The starting design is an 80-residue minibinder whose two helices lie against the target, a DUF1871 domain-containing protein from Planococcaceae.

Target: MGINEMNLRAGKVMEEWDPFSIGGDKYSEQITGVLAQLQLLNDPSSLAKNIQSIYQIAYGVWIPLEKCVAVSYKLLALKFEAKSII

Starting design: MSAEEELTEEERRQYEENLEEFQKADEEYFRKWARAIERGDAREFKRVFREILRVLAEFERRMEPVWRAVVERRLRRRRS

Backbone model:
Amino acid sequence: MGINEMNLRAGKVMEEWDPFSIGGDKYSEQITGVLAQLQLLNDPSSLAKNIQSIYQIAYGVWIPLEKCVAVSYKLLALKFEAKSII
Amino acid sequence: MSAEEELTEEERRQYEENLEEFQKADEEYFRKWARAIERGDAREFKRVFREILRVLAEFERRMEPVWRAVVERRLRRRRS
């Protein structure tokens, strides 16, 4: 799987995640930030804290950490597959 | 952590208990996953990944009522 395809799939994961149930198309700015952090981070906890912060800044609402960790594992699995590490 | 400002006292207590259990489980599963990554063990990587997601889904389900209440209070207007 190529890096461009990984980014598309990761974006789709985040659109479907839709933690506030307002429609995946409302998060494009936040998803862009999440995908940038995904490029830098390989640890689910660090990525999850960044996701939580990005969405809290944008919407003023805390997302439970376990929800952020669950989606972080999905994103990192895609990243690790794309990098041929696994 | 600003989670305290968004939760009722009862909701905060439930979250803190759930979080403690979640963090212990996550540490164990991430350690297994990281080891599979270090070894290049694709079969073990996929096996542990599915286990992690299954376990996390249970913790998400426990918090769903609390999360739904937060969303209703902060992002959606009252329903009449």

Side chains from both binder helices meet the target helix bearing Y73, A77 and F80. The binder's N-terminal loop and the far end of its second helix reach the target loops around F20 and W62. All structures and binding effects here come from computation, not measurement. Each design makes one substitution in the parent, the best design so far.

## Design 1: W33Y

W33, in the binder's first helix, rests on the target's Y73, L76, A77 and F80. With tyrosine here, the predicted effect is strongly negative. The new ring keeps Y73 and F80 and reaches P44, but loses L76 and A77. It probably cannot cover the hydrophobic patch that the broader indole spans.

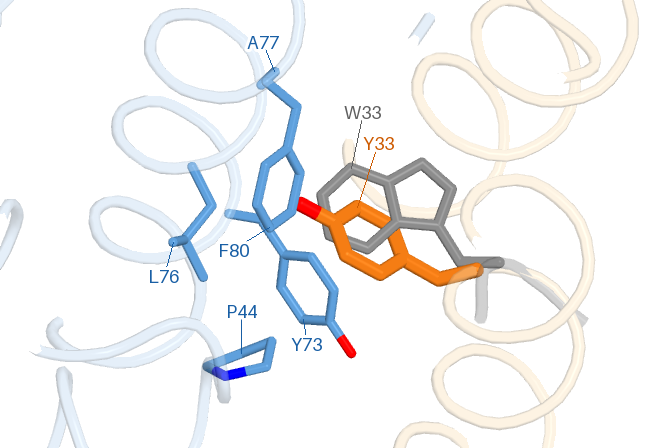
W33Y near target P44, Y73, L76, A77 and F80, with the old side chain gray, the new one orange and target residues blue. Each close-up shows one of several predicted models, with close polar atoms joined by dashes; a bond that most other predictions lack is treated as absent in the text.

## Design 2: L56A

In the second helix, L56 touches the target's V69, A70 and Y73. Trimming it to alanine has a neutral predicted effect, so the parent stays. Only the A70 contact remains, which suggests that the leucine's bulk is dispensable.

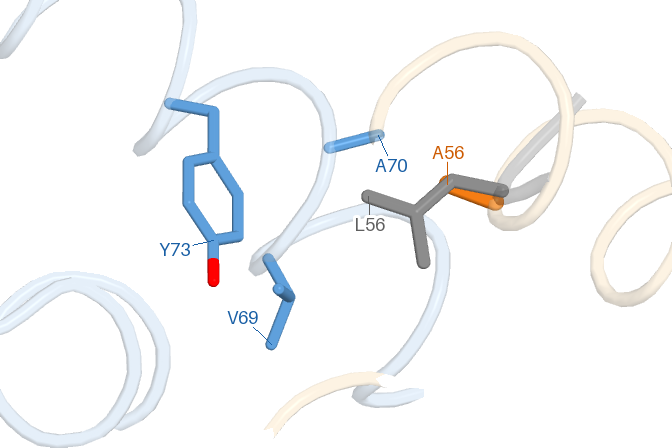
L56A beside target V69, A70 and Y73.

## Design 3: F59H

The binder's F59, in the second helix, only grazes target E66. Histidine leaves the prediction essentially unchanged and is not kept. It sits more closely against E66, but a polar ring near this carboxylate brings no evident advantage.

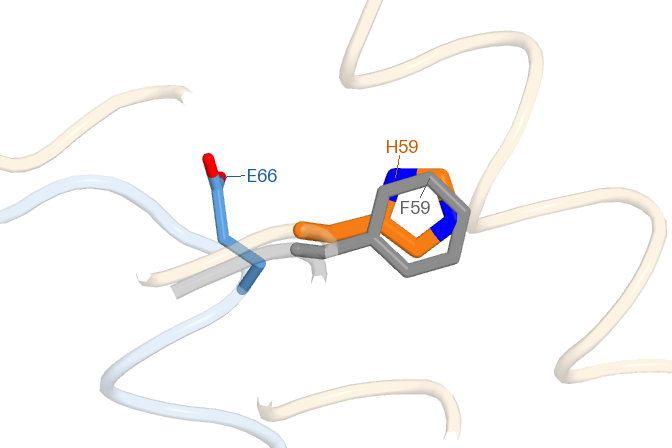
F59H beside target E66.

## Design 4: R76S

R76, late in the binder's second helix, has no lasting contact with the target. The predicted effect of serine is negligible. It too stays clear of the target, as fits a position outside the interface.

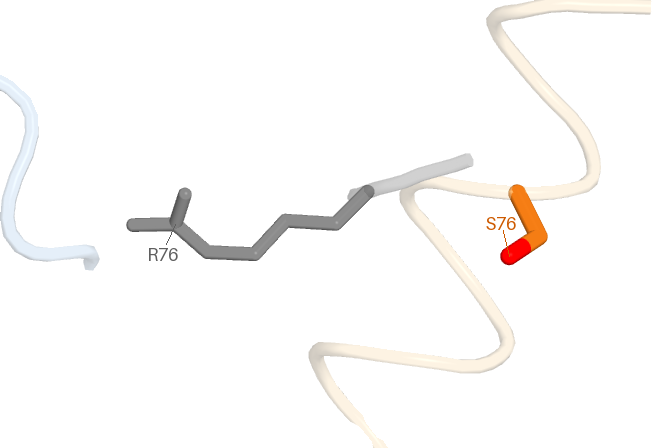
R76S with the old binder laid onto the new pose and no target residue close enough to draw.

## Design 5: A3I

A3, in the binder's N-terminal loop, lies against target W62. For isoleucine, the predicted effect is negative. The side chain meets target P64 instead, and binder L7 also loses W62. The branched bulk may displace the loop.

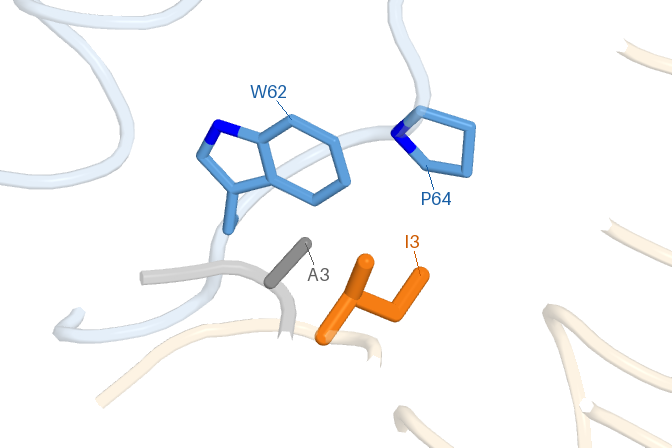
A3I near target W62 and P64.

## Design 6: A3S

The same alanine, next to target W62, now becomes serine. This time the predicted effect is neutral, and alanine stays. Serine makes no persistent contact, so small size seems to matter more here than touching W62.

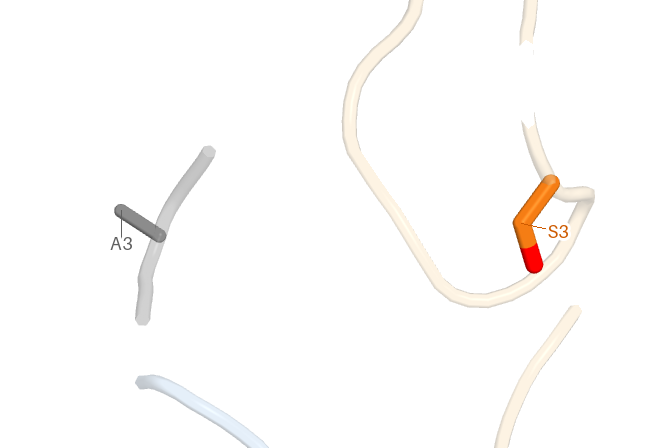
A3S with the old binder laid onto the new pose and no target residue near enough to show.

## Design 7: R74Y

From the binder's second helix, R74 hydrogen-bonds to the backbone of target G60 and touches V61. Tyrosine has a positive predicted effect, and this design becomes the parent. The hydrogen bond is gone, but the ring nestles against target F20, Y59 and V61. This largely nonpolar surface plausibly suits an aromatic ring better than a flexible, charged chain.

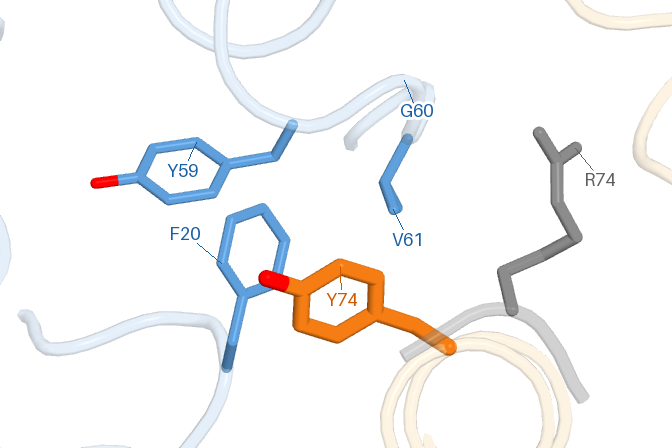
R74Y among target F20, Y59, G60 and V61.

## Design 8: F45L

F45, early in the second helix, contacts the target's A77, F80 and I86. When leucine replaces it, the predicted effect is large and negative. Leucine retains F80 and I86 but loses A77, and binder D26 and F30 lose their hold on target Y73. The flat ring may seat this whole end of the binder in a way that leucine cannot.

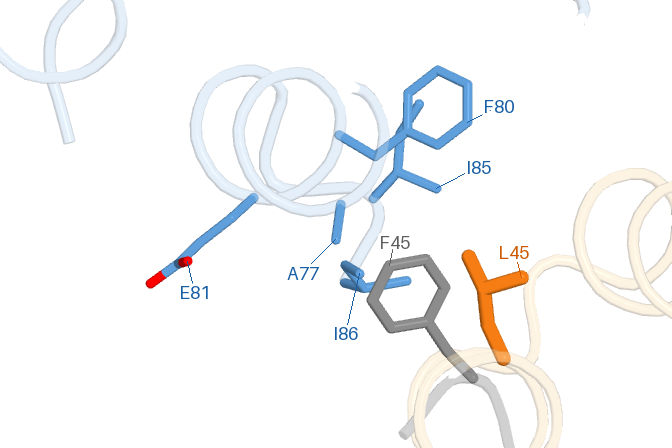
F45L near target A77, F80, E81, I85 and I86.

## Design 9: W67H

The binder's W67, in the second helix, sits among target P19, F20, V61, I63, P64 and K67 and hydrogen-bonds to the backbone of P19. The predicted effect of histidine is positive, making this the new parent, with Y74 retained.

H67 gives up F20 and V61, gains W62, and hydrogen-bonds to the W62 backbone instead. The compact ring may fit better between the target loops while still satisfying a backbone group. Binder Y74 meanwhile loses F20 and Y59, so those contacts appear not to be essential.

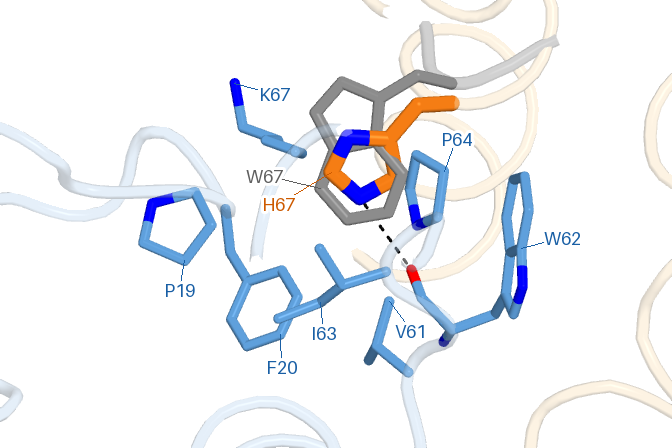
W67H among target P19, F20, V61, W62, I63, P64 and K67.

## Design 10: L19F

L19, in the binder's first helix, leans on target L65. Phenylalanine makes no appreciable predicted difference and is not adopted. It meets the same L65, so either hydrophobic side chain seems adequate.

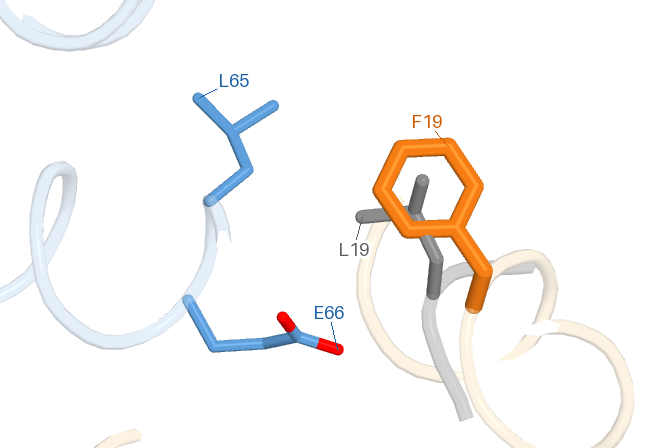
L19F beside target L65 and E66.

## Design 11: I52V

The second helix's I52 presses against target Y73. Shortening it to valine gives a negative predicted effect. Valine still touches Y73, but binder F30 loses that ring and W33 loses target A77. The missing methylene may help support the neighboring aromatic side chains.

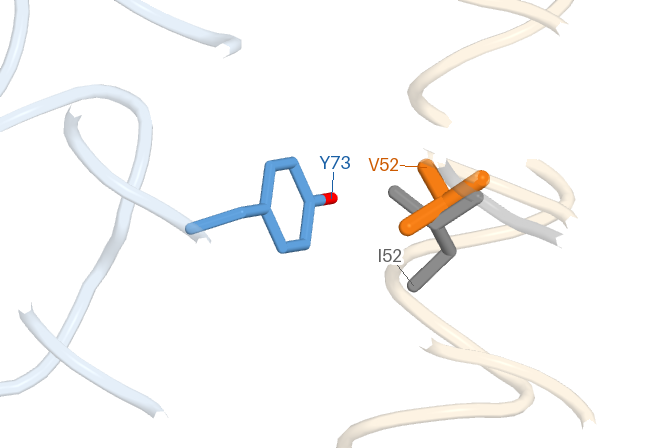
I52V beside target Y73.

## Design 12: E60D

E60, midway along the binder's second helix, lies alongside target K67 and A70. With aspartate, the predicted effect is negative. D60 forms a salt bridge with K67 but loses A70, and binder Y15, D26 and M63 each lose contact with part of the target. An exposed ion pair may not repay the shorter reach and aspartate's poorer helix propensity.

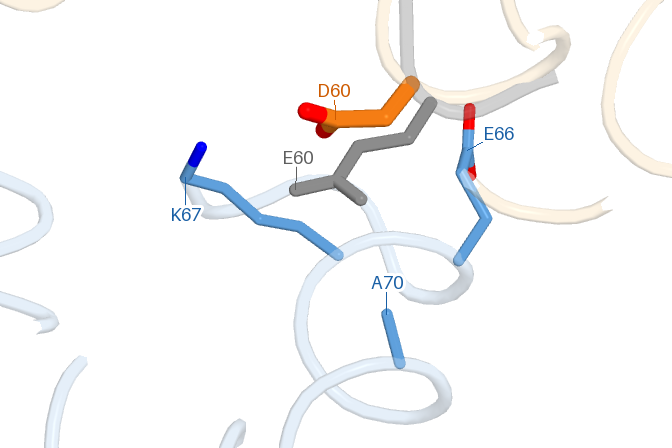
E60D near target E66, K67 and A70.

## Design 13: N18H

In the first helix, N18 hydrogen-bonds to target E66. Histidine proves neutral in the prediction, and the parent stands. It preserves the bond and rests its ring against E66, suggesting that either donor can serve this carboxylate.

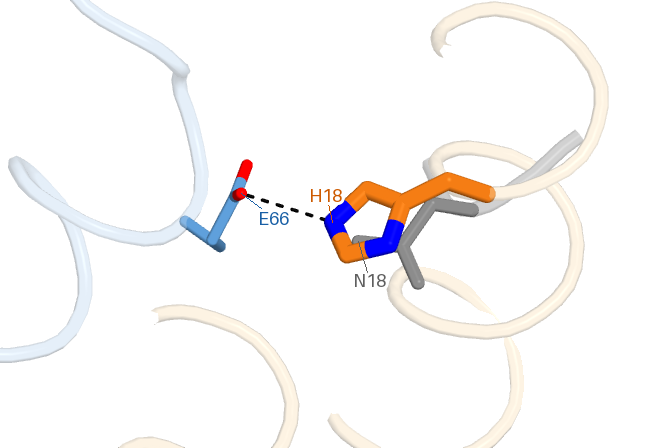
N18H beside target E66.

## Design 14: W33Y

This substitution recurs in the parent carrying H67 and Y74, where W33 still covers target Y73, L76, A77 and F80. The predicted effect is again negative, though less severe. Tyrosine once more trades L76 and A77 for P44, and binder F30 loses Y73, reinforcing the inference that this patch needs the larger ring.

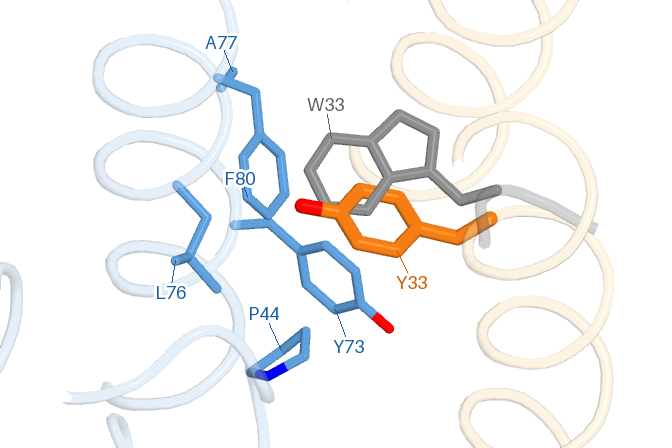
W33Y near target P44, Y73, L76, A77 and F80.

## Design 15: L7Y

L7, in the binder's N-terminal loop, touches target W62. Introducing tyrosine has a negative predicted effect. Y7 keeps that contact and adds a hydrogen bond to the W62 backbone, while binder M63 loses W62 and A3 loses V61. Crowding is possible, but the contacts give no clear explanation.

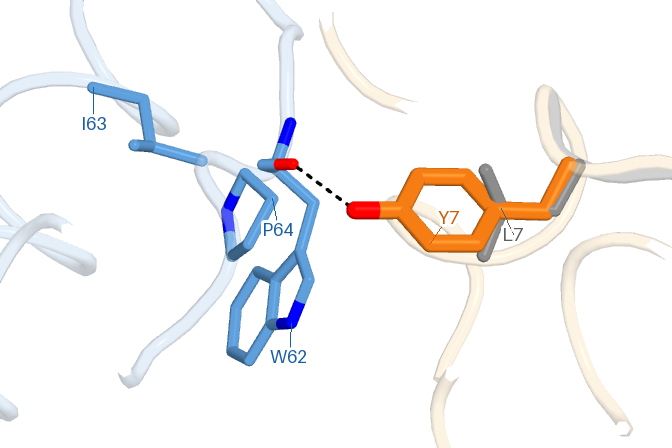
L7Y near target W62, I63 and P64.

## Design 16: E6H

In the same loop, E6 only brushes target G60, V61 and W62. The predicted effect of histidine is neutral, and it is not kept. H6 just skims G60, probably too peripheral for the lost charge to matter.

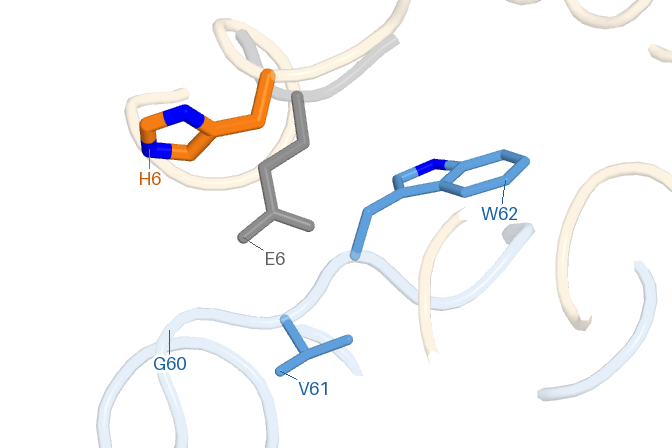
E6H near target G60, V61 and W62.

## What the target favors

The best design is that of Design 9, combining R74Y and W67H. It is predicted to bind far better than the start, with a confidently modelled interface.

Final design: MSAEEELTEEERRQYEENLEEFQKADEEYFRKWARAIERGDAREFKRVFREILRVLAEFERRMEPVHRAVVERYLRRRRS

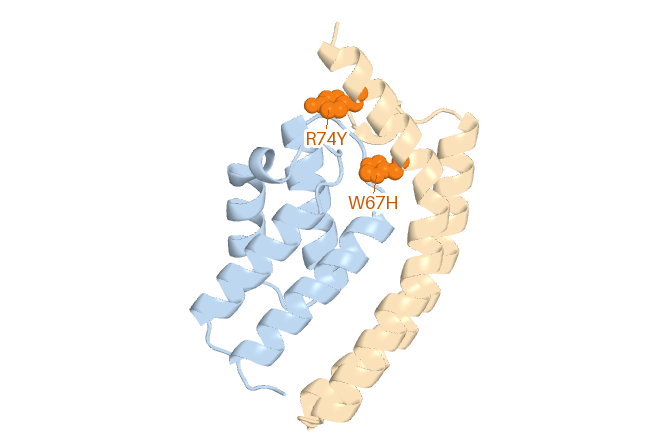
The final complex, with the target pale blue, the binder pale orange and side chains that differ from the start as orange spheres.

Along the target helix from Y73 to F80, the predictions favor large hydrophobic side chains: tryptophan at binder position 33, phenylalanine at 45 and isoleucine at 52. Shrinking any of them is unfavorable, although nearby L56 tolerates alanine. Binder D26, F30 and F49 also surround target Y73, but their importance is untested.

At the target loops, the predictions favor a compact, hydrogen-bonding histidine at binder position 67 and a tyrosine at 74, against target V61. In the binder's N-terminal loop, position 3 does best small, and leucine is preferred to tyrosine at 7. Glutamate is preferred to aspartate at 60, while positions 6, 18, 19, 59 and 76 accept the alternatives tried.

The predictions thus argue against thinning the hydrophobic cluster around target Y73, enlarging binder residues 3 and 7 beside target W62, or counting on a new hydrogen bond or salt bridge when the surrounding packing suffers.